# Tuning a nanobody against a phage dihydrofolate reductase

The target is dihydrofolate reductase, an enzyme of folate metabolism, from unclassified Queuovirinae. The site is a short strand flanked by helices and loops.

Target sequence: MARPTVKAIVGVGNQGQIGLGTGLPWRSPEDLQFFKRETMGAVCIAGWKTFHSLPTLAGRSVALDPTDVSPEEVVGVFNDRQEIYIIGGAKTYERYAHLIDVWIISRVNFDGMADTYFDYSLLNCAGGHVTKSCHWPPFKEGNEDAKEN

Starting nanobody: QVQLVESGGGLVQAGGSLRLSCAASGRTSGILRMGWFRQAQGKEREFVATIKWYSGKTYYTNSVKGRFTISRDDATNTVYLQMNSLKPEDTAIYYCAALVLNVGPNREDLGVRYYWGQGTQVTVSS

Predicted complex (target, then binder):
Amino acid sequence: MARPTVKAIVGVGNQGQIGLGTGLPWRSPEDLQFFKRETMGAVCIAGWKTFHSLPTLAGRSVALDPTDVSPEEVVGVFNDRQEIYIIGGAKTYERYAHLIDVWIISRVNFDGMADTYFDYSLLNCAGGHVTKSCHWPPFKEGNEDAKEN
Amino acid sequence: QVQLVESGGGLVQAGGSLRLSCAASGRTSGILRMGWFRQAQGKEREFVATIKWYSGKTYYTNSVKGRFTISRDDATNTVYLQMNSLKPEDTAIYYCAALVLNVGPNREDLGVRYYWGQGTQVTVSS
Repeated sequence: MARPTVKAIVGVGNQGQIGLGTGLPWRSPEDLQFFKRETMGAVCIAGWKTFHSLPTLAGRSVALDPTDVSPEEVVGVFNDRQEIYIIGGAKTYERYAHLIDVWIISRVNFDGMADTYFDYSLLNCAGGHVTKSCHWPPFKEGNEDAKEN
Repeated sequence: QVQLVESGGGLVQAGGSLRLSCAASGRTSGILRMGWFRQAQGKEREFVATIKWYSGKTYYTNSVKGRFTISRDDATNTVYLQMNSLKPEDTAIYYCAALVLNVGPNREDLGVRYYWGQGTQVTVSS
């Protein structure tokens, strides 16, 4: 059971900017078109903040990253796929760094304000690190029966 | 989107064995974990066992370690709980549970969902 190729795609400003508030610090139609072309037909894994900043991505499927579930488990859902994309944000790149096979970094000529920055040390990650928690997330109806043992 | 159907419960004498099964149907491609919980009369529902679907790694609550074994058949999306050396304290309603990652273009249903079966009674007589 081979896992998919895990690609991360990120736009980065001149000082490492990747986010401001709930969105991007810039507007770049060129970067948007590159993102669309690169991810067309694929599954995109997004963190909560990134997910809620996105419009519907035509031709793509989105998975909201479940932070109480290990990245290995999430990737396993997609073992029938050739590739999947991690599309942000900063915490999501960090969570999946040990599984990312390819970083696609789009340089945006931007010097303005941001509140979230890319951690370049993630490019040096090797091997998997599995979280040891095995508790289940809280139930949607407010039930909290799932506990780690 | 996911339906869980348990079977295999019943009445058994202490020291006996039962095998529970739970078949998942519907949109099963996103299963992350399947497992078993139980609820004795007058008590809170408690975790019994889980299997991580793709790794096969298993976890058990302490009171059942060495007696219960969880397993899966991924071709039929079925999880099993082999319960050996049963004790009266194991008497409970046993619930199958699935943790599912919903994926797709429909943004209304995205995210992690927790699905439950209707439960099956296990009664262990002394």

All structures and binding changes here come from a computational model that evaluates predicted interfaces, not from measurement. Numbering is sequential along each chain, without an antibody scheme.

At the start, binder L32 and Y54 rest against the target helix bearing E73 and V77, while binder R33 and K52 form salt bridges with E73. The binder's CDR3 loop covers target F51, V62, A63, P66 and F78, and several binder residues surround target W136. Each trial mutates the reference, meaning the best binder so far.

## Trial 1: Y to W at position 59, L to A at position 99

Q: What happens with a larger ring in CDR2 and a shorter side chain in CDR3?

A: Predicted affinity decreases, so the reference stays. The pose shifts, and binder W59 meets target F139 and K147 where Y59 met C134. Binder L99 lies against target W136 and P137, whereas A99 only grazes W136. Lost hydrophobic packing may matter, but either mutation could be responsible.

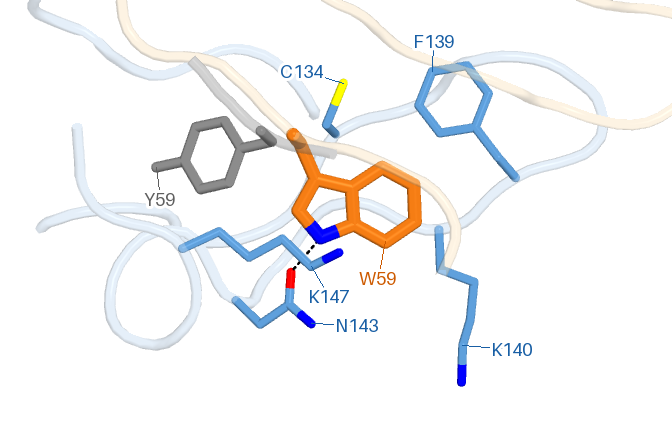
Y to W at position 59 near target C134, F139 and K147, with the old side chain gray, the new one orange and target residues blue. The close-ups each come from a single predicted structure, whose polar contacts are dashed; a bond that most other predictions lack is treated as absent in the text.

## Trial 2: R to Y at position 33, G to H at position 104

Q: How do rings fare in place of a CDR1 arginine and a CDR3 glycine?

A: The variant is predicted to bind far worse and has no reliable pose. In the reference, R33 pairs with target E73, and G104 hydrogen-bonds to target V62, backbone to backbone. Losing the charge or crowding the strand could explain the drop.

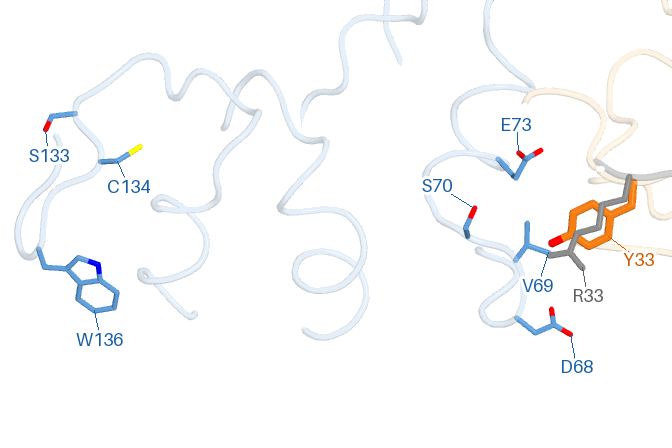
Y to R's replacement aside, the view shows R to Y at position 33 with target V69, E73 and W136.

## Trial 3: G to R at position 35, G to S at position 104

Q: What if glycines in CDR1 and CDR3 become arginine and serine?

A: Predicted affinity increases, and both mutations enter the reference. Binder S104 keeps the backbone bond to target V62 and adds a hydrogen bond to that same backbone, a job suited to a small hydroxyl. Binder G35 grazes target W136, while R35 has no stable contact.

The pose shifts too: binder L101 gains target A63 and V77, and binder R107 bonds to the backbone of target H52, though other packing on target F51 and A63 is lost. Serine is a plausible contributor, but neither mutation is tested alone.

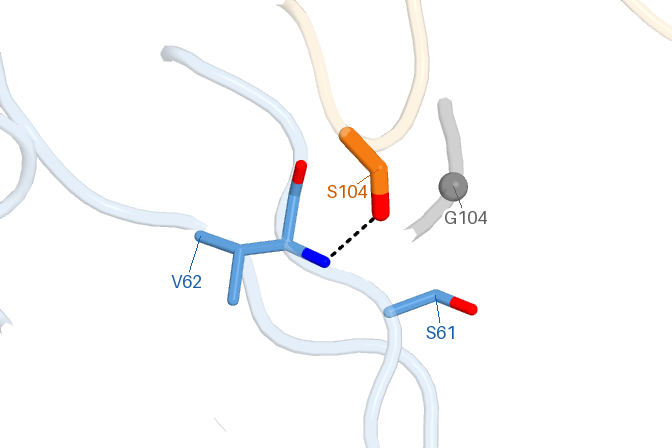
G to S at position 104, with target S61 and V62.

## Trial 4: R to Y at position 107

Q: What does tyrosine do in place of this CDR3 arginine?

A: It is predicted to be harmless, with no gain, so R107 stays. Its hydrogen bonds to target H52 vanish, and Y107 finds no lasting partner. Binder L101 loses target A63, but binder L110 picks up target F51, which may compensate.

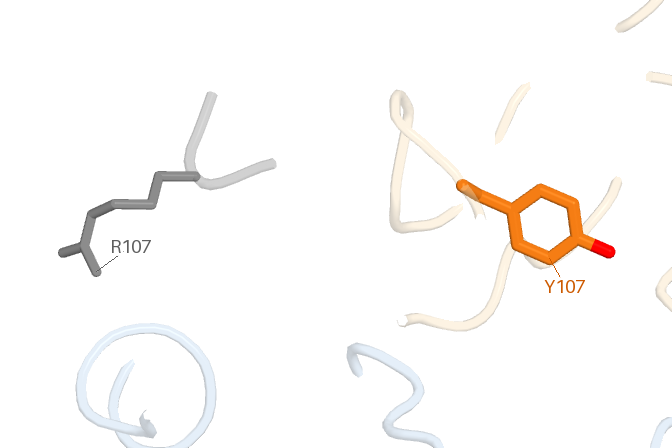
R to Y at position 107, with the old binder overlaid on the new pose and no target residue close enough to draw.

## Trial 5: R to E at position 107, D to Y at position 109

Q: What follows from reversing one CDR3 charge and removing another?

A: The modelled interaction gets weaker. Binder E107 lacks arginine's bonds to target H52, and Y109 loses aspartate's faint touch on target L64. Trial 4 tolerates losing the H52 bonds, so the cause may be the new negative charge or the mutation at 109.

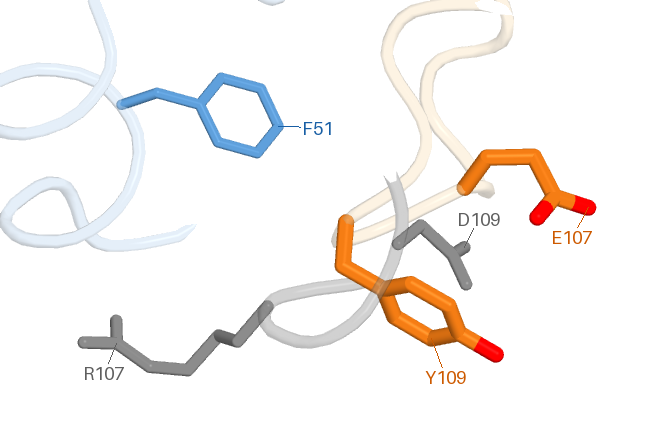
R to E at position 107 and D to Y at position 109, with target F51 and the old binder overlaid on the new pose.

## Trial 6: V to P at position 112

Q: How does proline fare late in CDR3?

A: It underperforms in silico. Both valine and proline sit against target P66, so the contacts do not explain the result. Proline's restricted backbone may strain the loop.

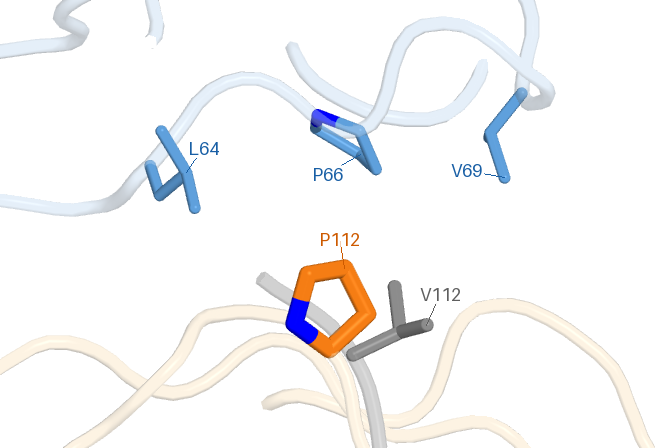
V to P at position 112, with target L64, P66 and V69.

## Trial 7: L to V at position 101

Q: What if this CDR3 side chain stays hydrophobic but shortens?

A: Predicted affinity decreases sharply, and the model cannot place the binder with confidence. Binder L101 nestles among target A63, P66, V77 and F78. Valine, shorter and branched nearer the backbone, probably cannot fill this nonpolar hollow.

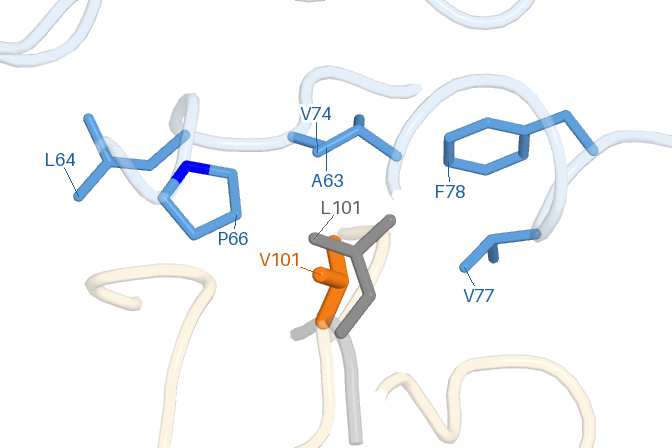
L to V at position 101, with target A63, P66, V77 and F78.

## Trial 8: N to L at position 102

Q: What does leucine do in place of a polar CDR3 residue?

A: It is predicted to be helpful, and L102 joins the reference. Old and new side chains alike only brush target A63 and L64, leaving the gain unexplained by contacts. An effect on loop shape is possible.

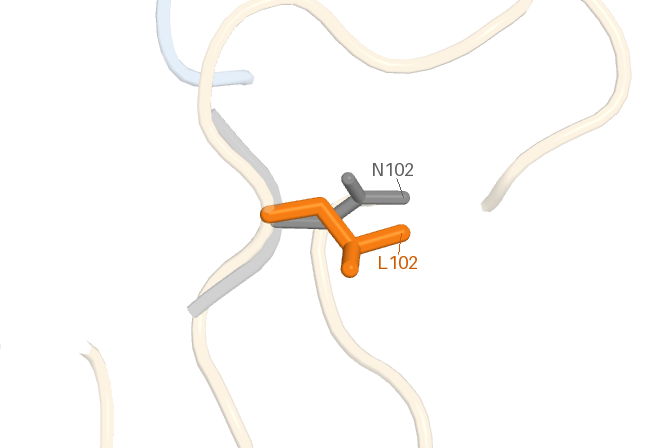
N to L at position 102, with no target residue close enough to draw.

## Trial 9: V to P at position 103

Q: How does a CDR3 proline fare beside the target strand?

A: The variant is predicted to bind worse. Binder V103 presses against target S61 and F78, whereas P103 merely skims S61 and V62. Neighbouring S104 loses its hydrogen bonds to target V62, suggesting that proline bends the loop out of alignment.

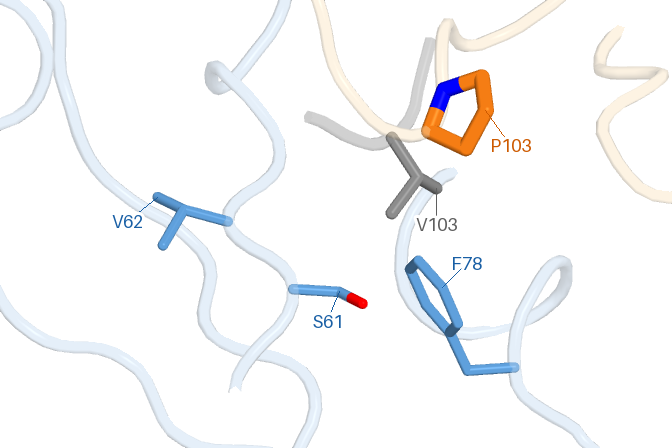
V to P at position 103, with target S61, V62 and F78.

## Trial 10: R to D at position 33, P to F at position 105

Q: What happens with an acid in CDR1 and phenylalanine in CDR3?

A: The modelled interaction gets much weaker. Binder positions 33 and 52 both lose their salt bridges to target E73, which aspartate may repel. Binder position 105 moves from target F51 to G59, and some hydrogen bonding to target V62 and H52 disappears. New contacts, including binder S55 with target E73, apparently fall short of compensating.

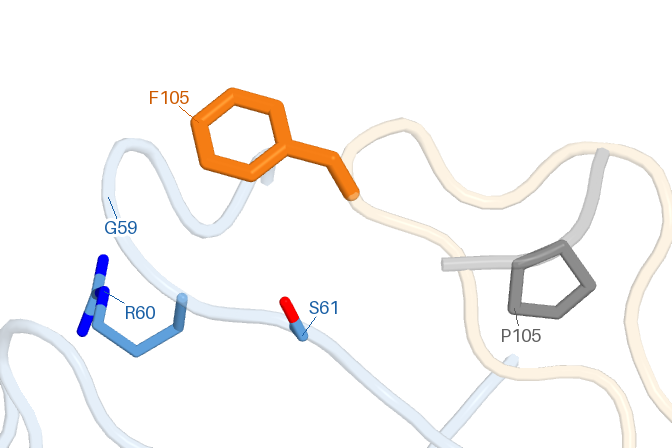
P to F at position 105, with target G59, R60 and S61 and the old binder overlaid on the new pose.

## Trial 11: R to I at position 33, G to V at position 111

Q: What do branched hydrophobic residues do at these CDR1 and CDR3 positions?

A: Together they are predicted to be very harmful, and no trustworthy pose emerges. Isoleucine cannot reproduce the salt bridge from binder R33 to target E73. Binder G111 hardly reaches target L64, but its flexibility may matter to the loop.

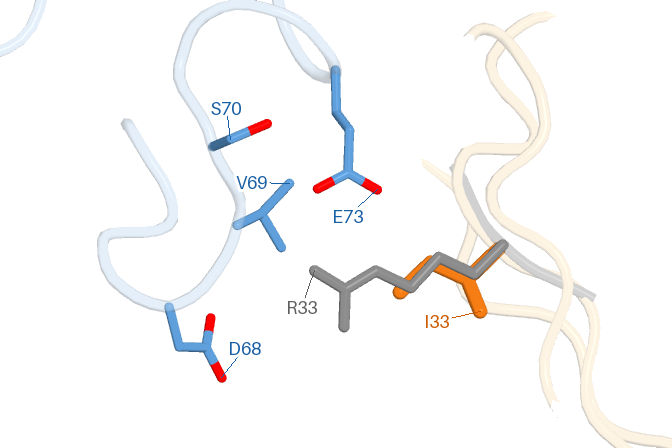
R to I at position 33, with target D68, V69, S70 and E73 and the variant overlaid on the earlier pose.

## Trial 12: G to N at position 30, R to Y at position 33

Q: What if CDR1 takes both an amide and an aromatic ring?

A: Predicted affinity decreases. Binder N30 settles against target V77, which glycine only grazes. Binder Y33 lies against target V69 and E73 and bonds to the S70 backbone. However, the salt bridges from binder positions 33 and 52 to target E73 are gone, so the added contacts may be worth less than the charge pairing.

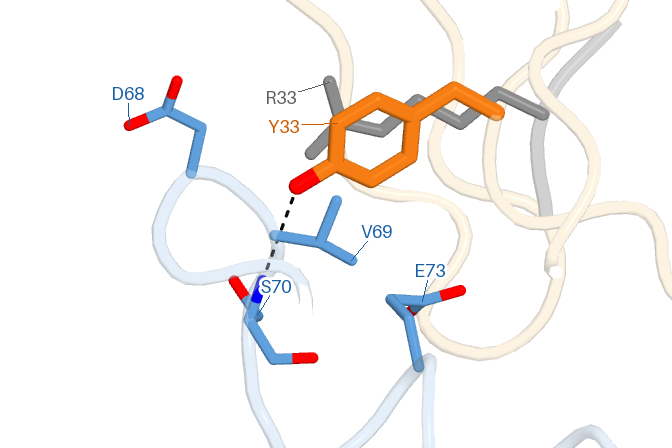
R to Y at position 33, with target D68, V69, S70 and E73.

## Trial 13: R to H at position 33, L to R at position 99

Q: What if arginine gives way to histidine in CDR1 and appears in CDR3?

A: This pair greatly underperforms in silico. Binder R99 forms a salt bridge with target D68, where leucine only brushes V69. But H33, shorter and mostly neutral, loses the bridge to target E73, and binder L32 also leaves E73. A salt bridge elsewhere seems to be no substitute.

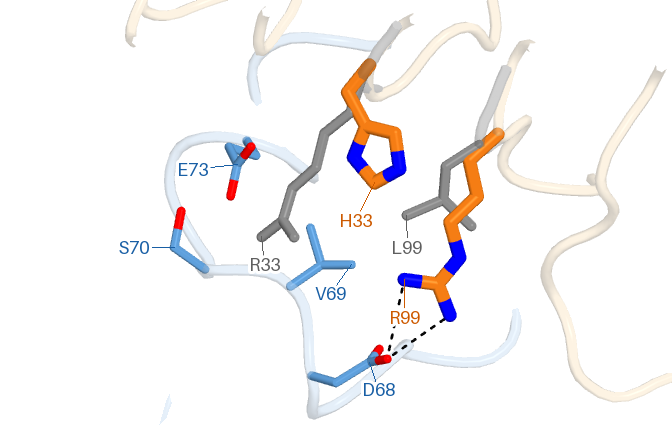
R to H at position 33 and L to R at position 99, with target D68, V69, S70 and E73.

## Trial 14: L to K at position 99, V to N at position 103

Q: How does CDR3 respond when lysine and asparagine replace hydrophobic residues?

A: The variant is predicted to bind much worse. Binder K99 pairs with target D68, and N103 keeps valine's contacts with target S61 and F78 while adding A63. Some hydrogen bonding to target V62 and H52 is lost, and binder P105 leaves target F51. Burying an amide beside F78 may be costly, as may a positive charge at 99, which trial 13 shares.

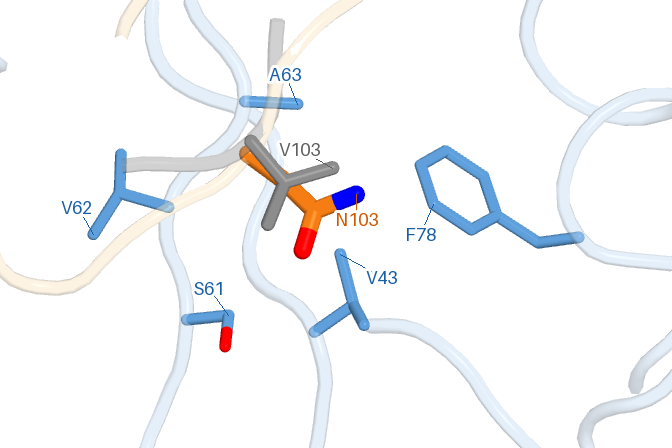
V to N at position 103, with target S61, V62, A63 and F78.

## Trial 15: L to Y at position 101, L to F at position 110

Q: What happens when these CDR3 leucines become aromatic?

A: Predicted affinity is about unchanged, and the reference stays. Binder Y101 keeps leucine's partners, adds target L64 and V74, and bonds to the L64 backbone. Binder F110 rests on target F51 and L64, where leucine only skims L64. Meanwhile, binder S104 loses its bonds to target V62, perhaps cancelling the extra packing.

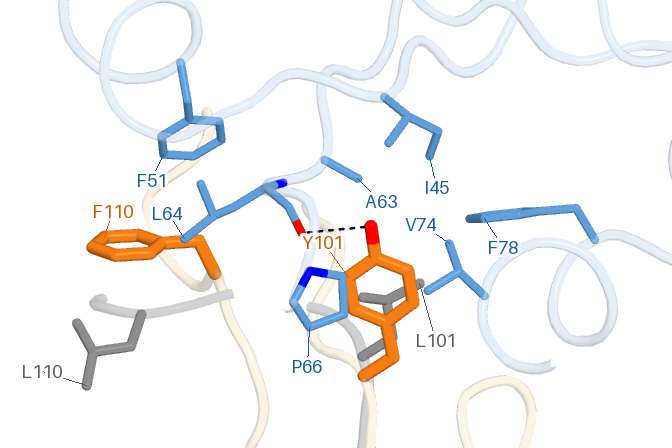
L to Y at position 101 and L to F at position 110, with target F51, L64, P66, V74 and F78.

## Trial 16: L to K at position 32, P to T at position 105

Q: What do lysine in CDR1 and threonine in CDR3 bring?

A: The modelled interaction gets far weaker, with no dependable pose. In the reference, L32 covers target V69, E73 and V77, and P105 leans on target F51. Both mutations put polar groups at largely nonpolar contacts, and either could account for the loss.

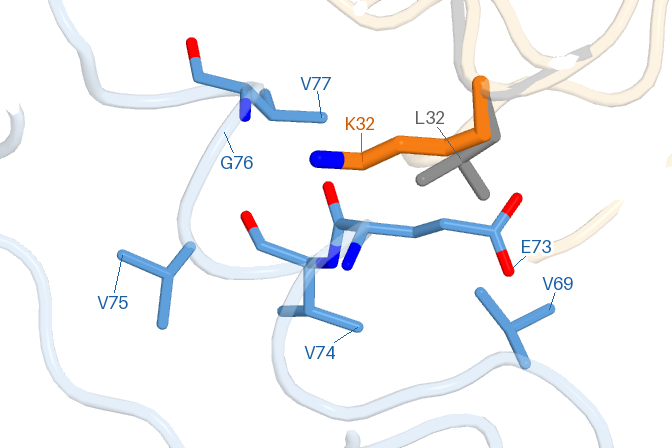
L to K at position 32, with target V69, E73 and V77 and the variant overlaid on the earlier pose.

## Trial 17: R to N at position 33

Q: What does a neutral amide do here in CDR1, with nothing else changed?

A: It is predicted to be harmful. Binder N33 holds no stable contact, and both it and K52 lack the reference's salt bridges to target E73. New backbone hydrogen bonds from binder W53, Y54 and S55 to E73 appear insufficient. This isolated mutation supports a role for arginine's charge and reach.

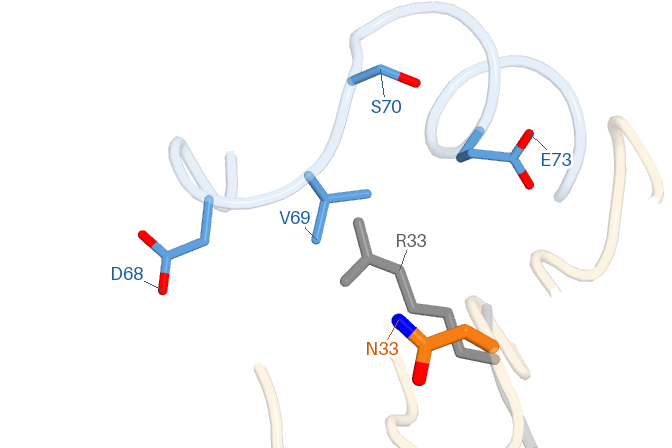
R to N at position 33, with target D68, V69, S70 and E73.

## The resulting design and what the target wants

The best design is the reference from trial 8, carrying G to R at position 35, N to L at position 102 and G to S at position 104. It is predicted to bind far better than the start. Its confidently modelled interface no longer includes the patch around target W136.

Final sequence: QVQLVESGGGLVQAGGSLRLSCAASGRTSGILRMRWFRQAQGKEREFVATIKWYSGKTYYTNSVKGRFTISRDDATNTVYLQMNSLKPEDTAIYYCAALVLLVSPNREDLGVRYYWGQGTQVTVSS

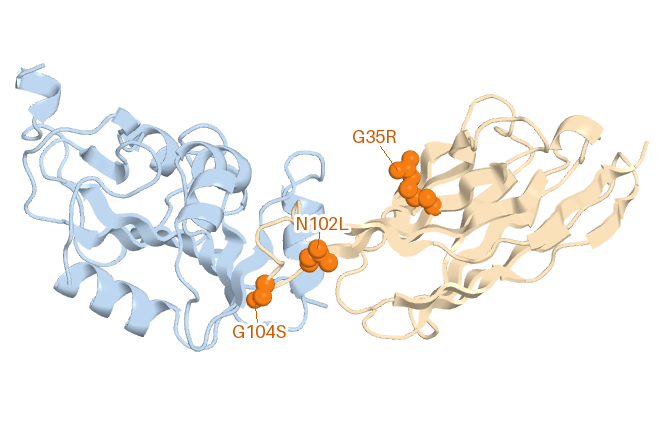
The whole final complex, with the target pale blue, the binder pale orange and side chains that differ from the start as orange spheres.

At target E73, the predictions favor long, positive side chains, supplied by binder R33 and K52, with hydrophobic L32 alongside. Every variant replacing R33 underperforms in silico, although most carry a second mutation.

Around target P66 and F78, they favor a hydrophobic side chain with at least leucine's reach at binder position 101, with valine at 103. Along the target strand, they favor a design with small, hydrogen-bonding S104 facing target V62, leucine at 102, and P105 against target F51. Binder position 107 is more forgiving, accepting tyrosine as well as arginine.

The predictions argue against shortening binder L101 or placing proline at 103 or 112. Less certainly, because those mutations come in pairs, they also disfavor positive charge at 32 or 99 and a polar side chain at 103.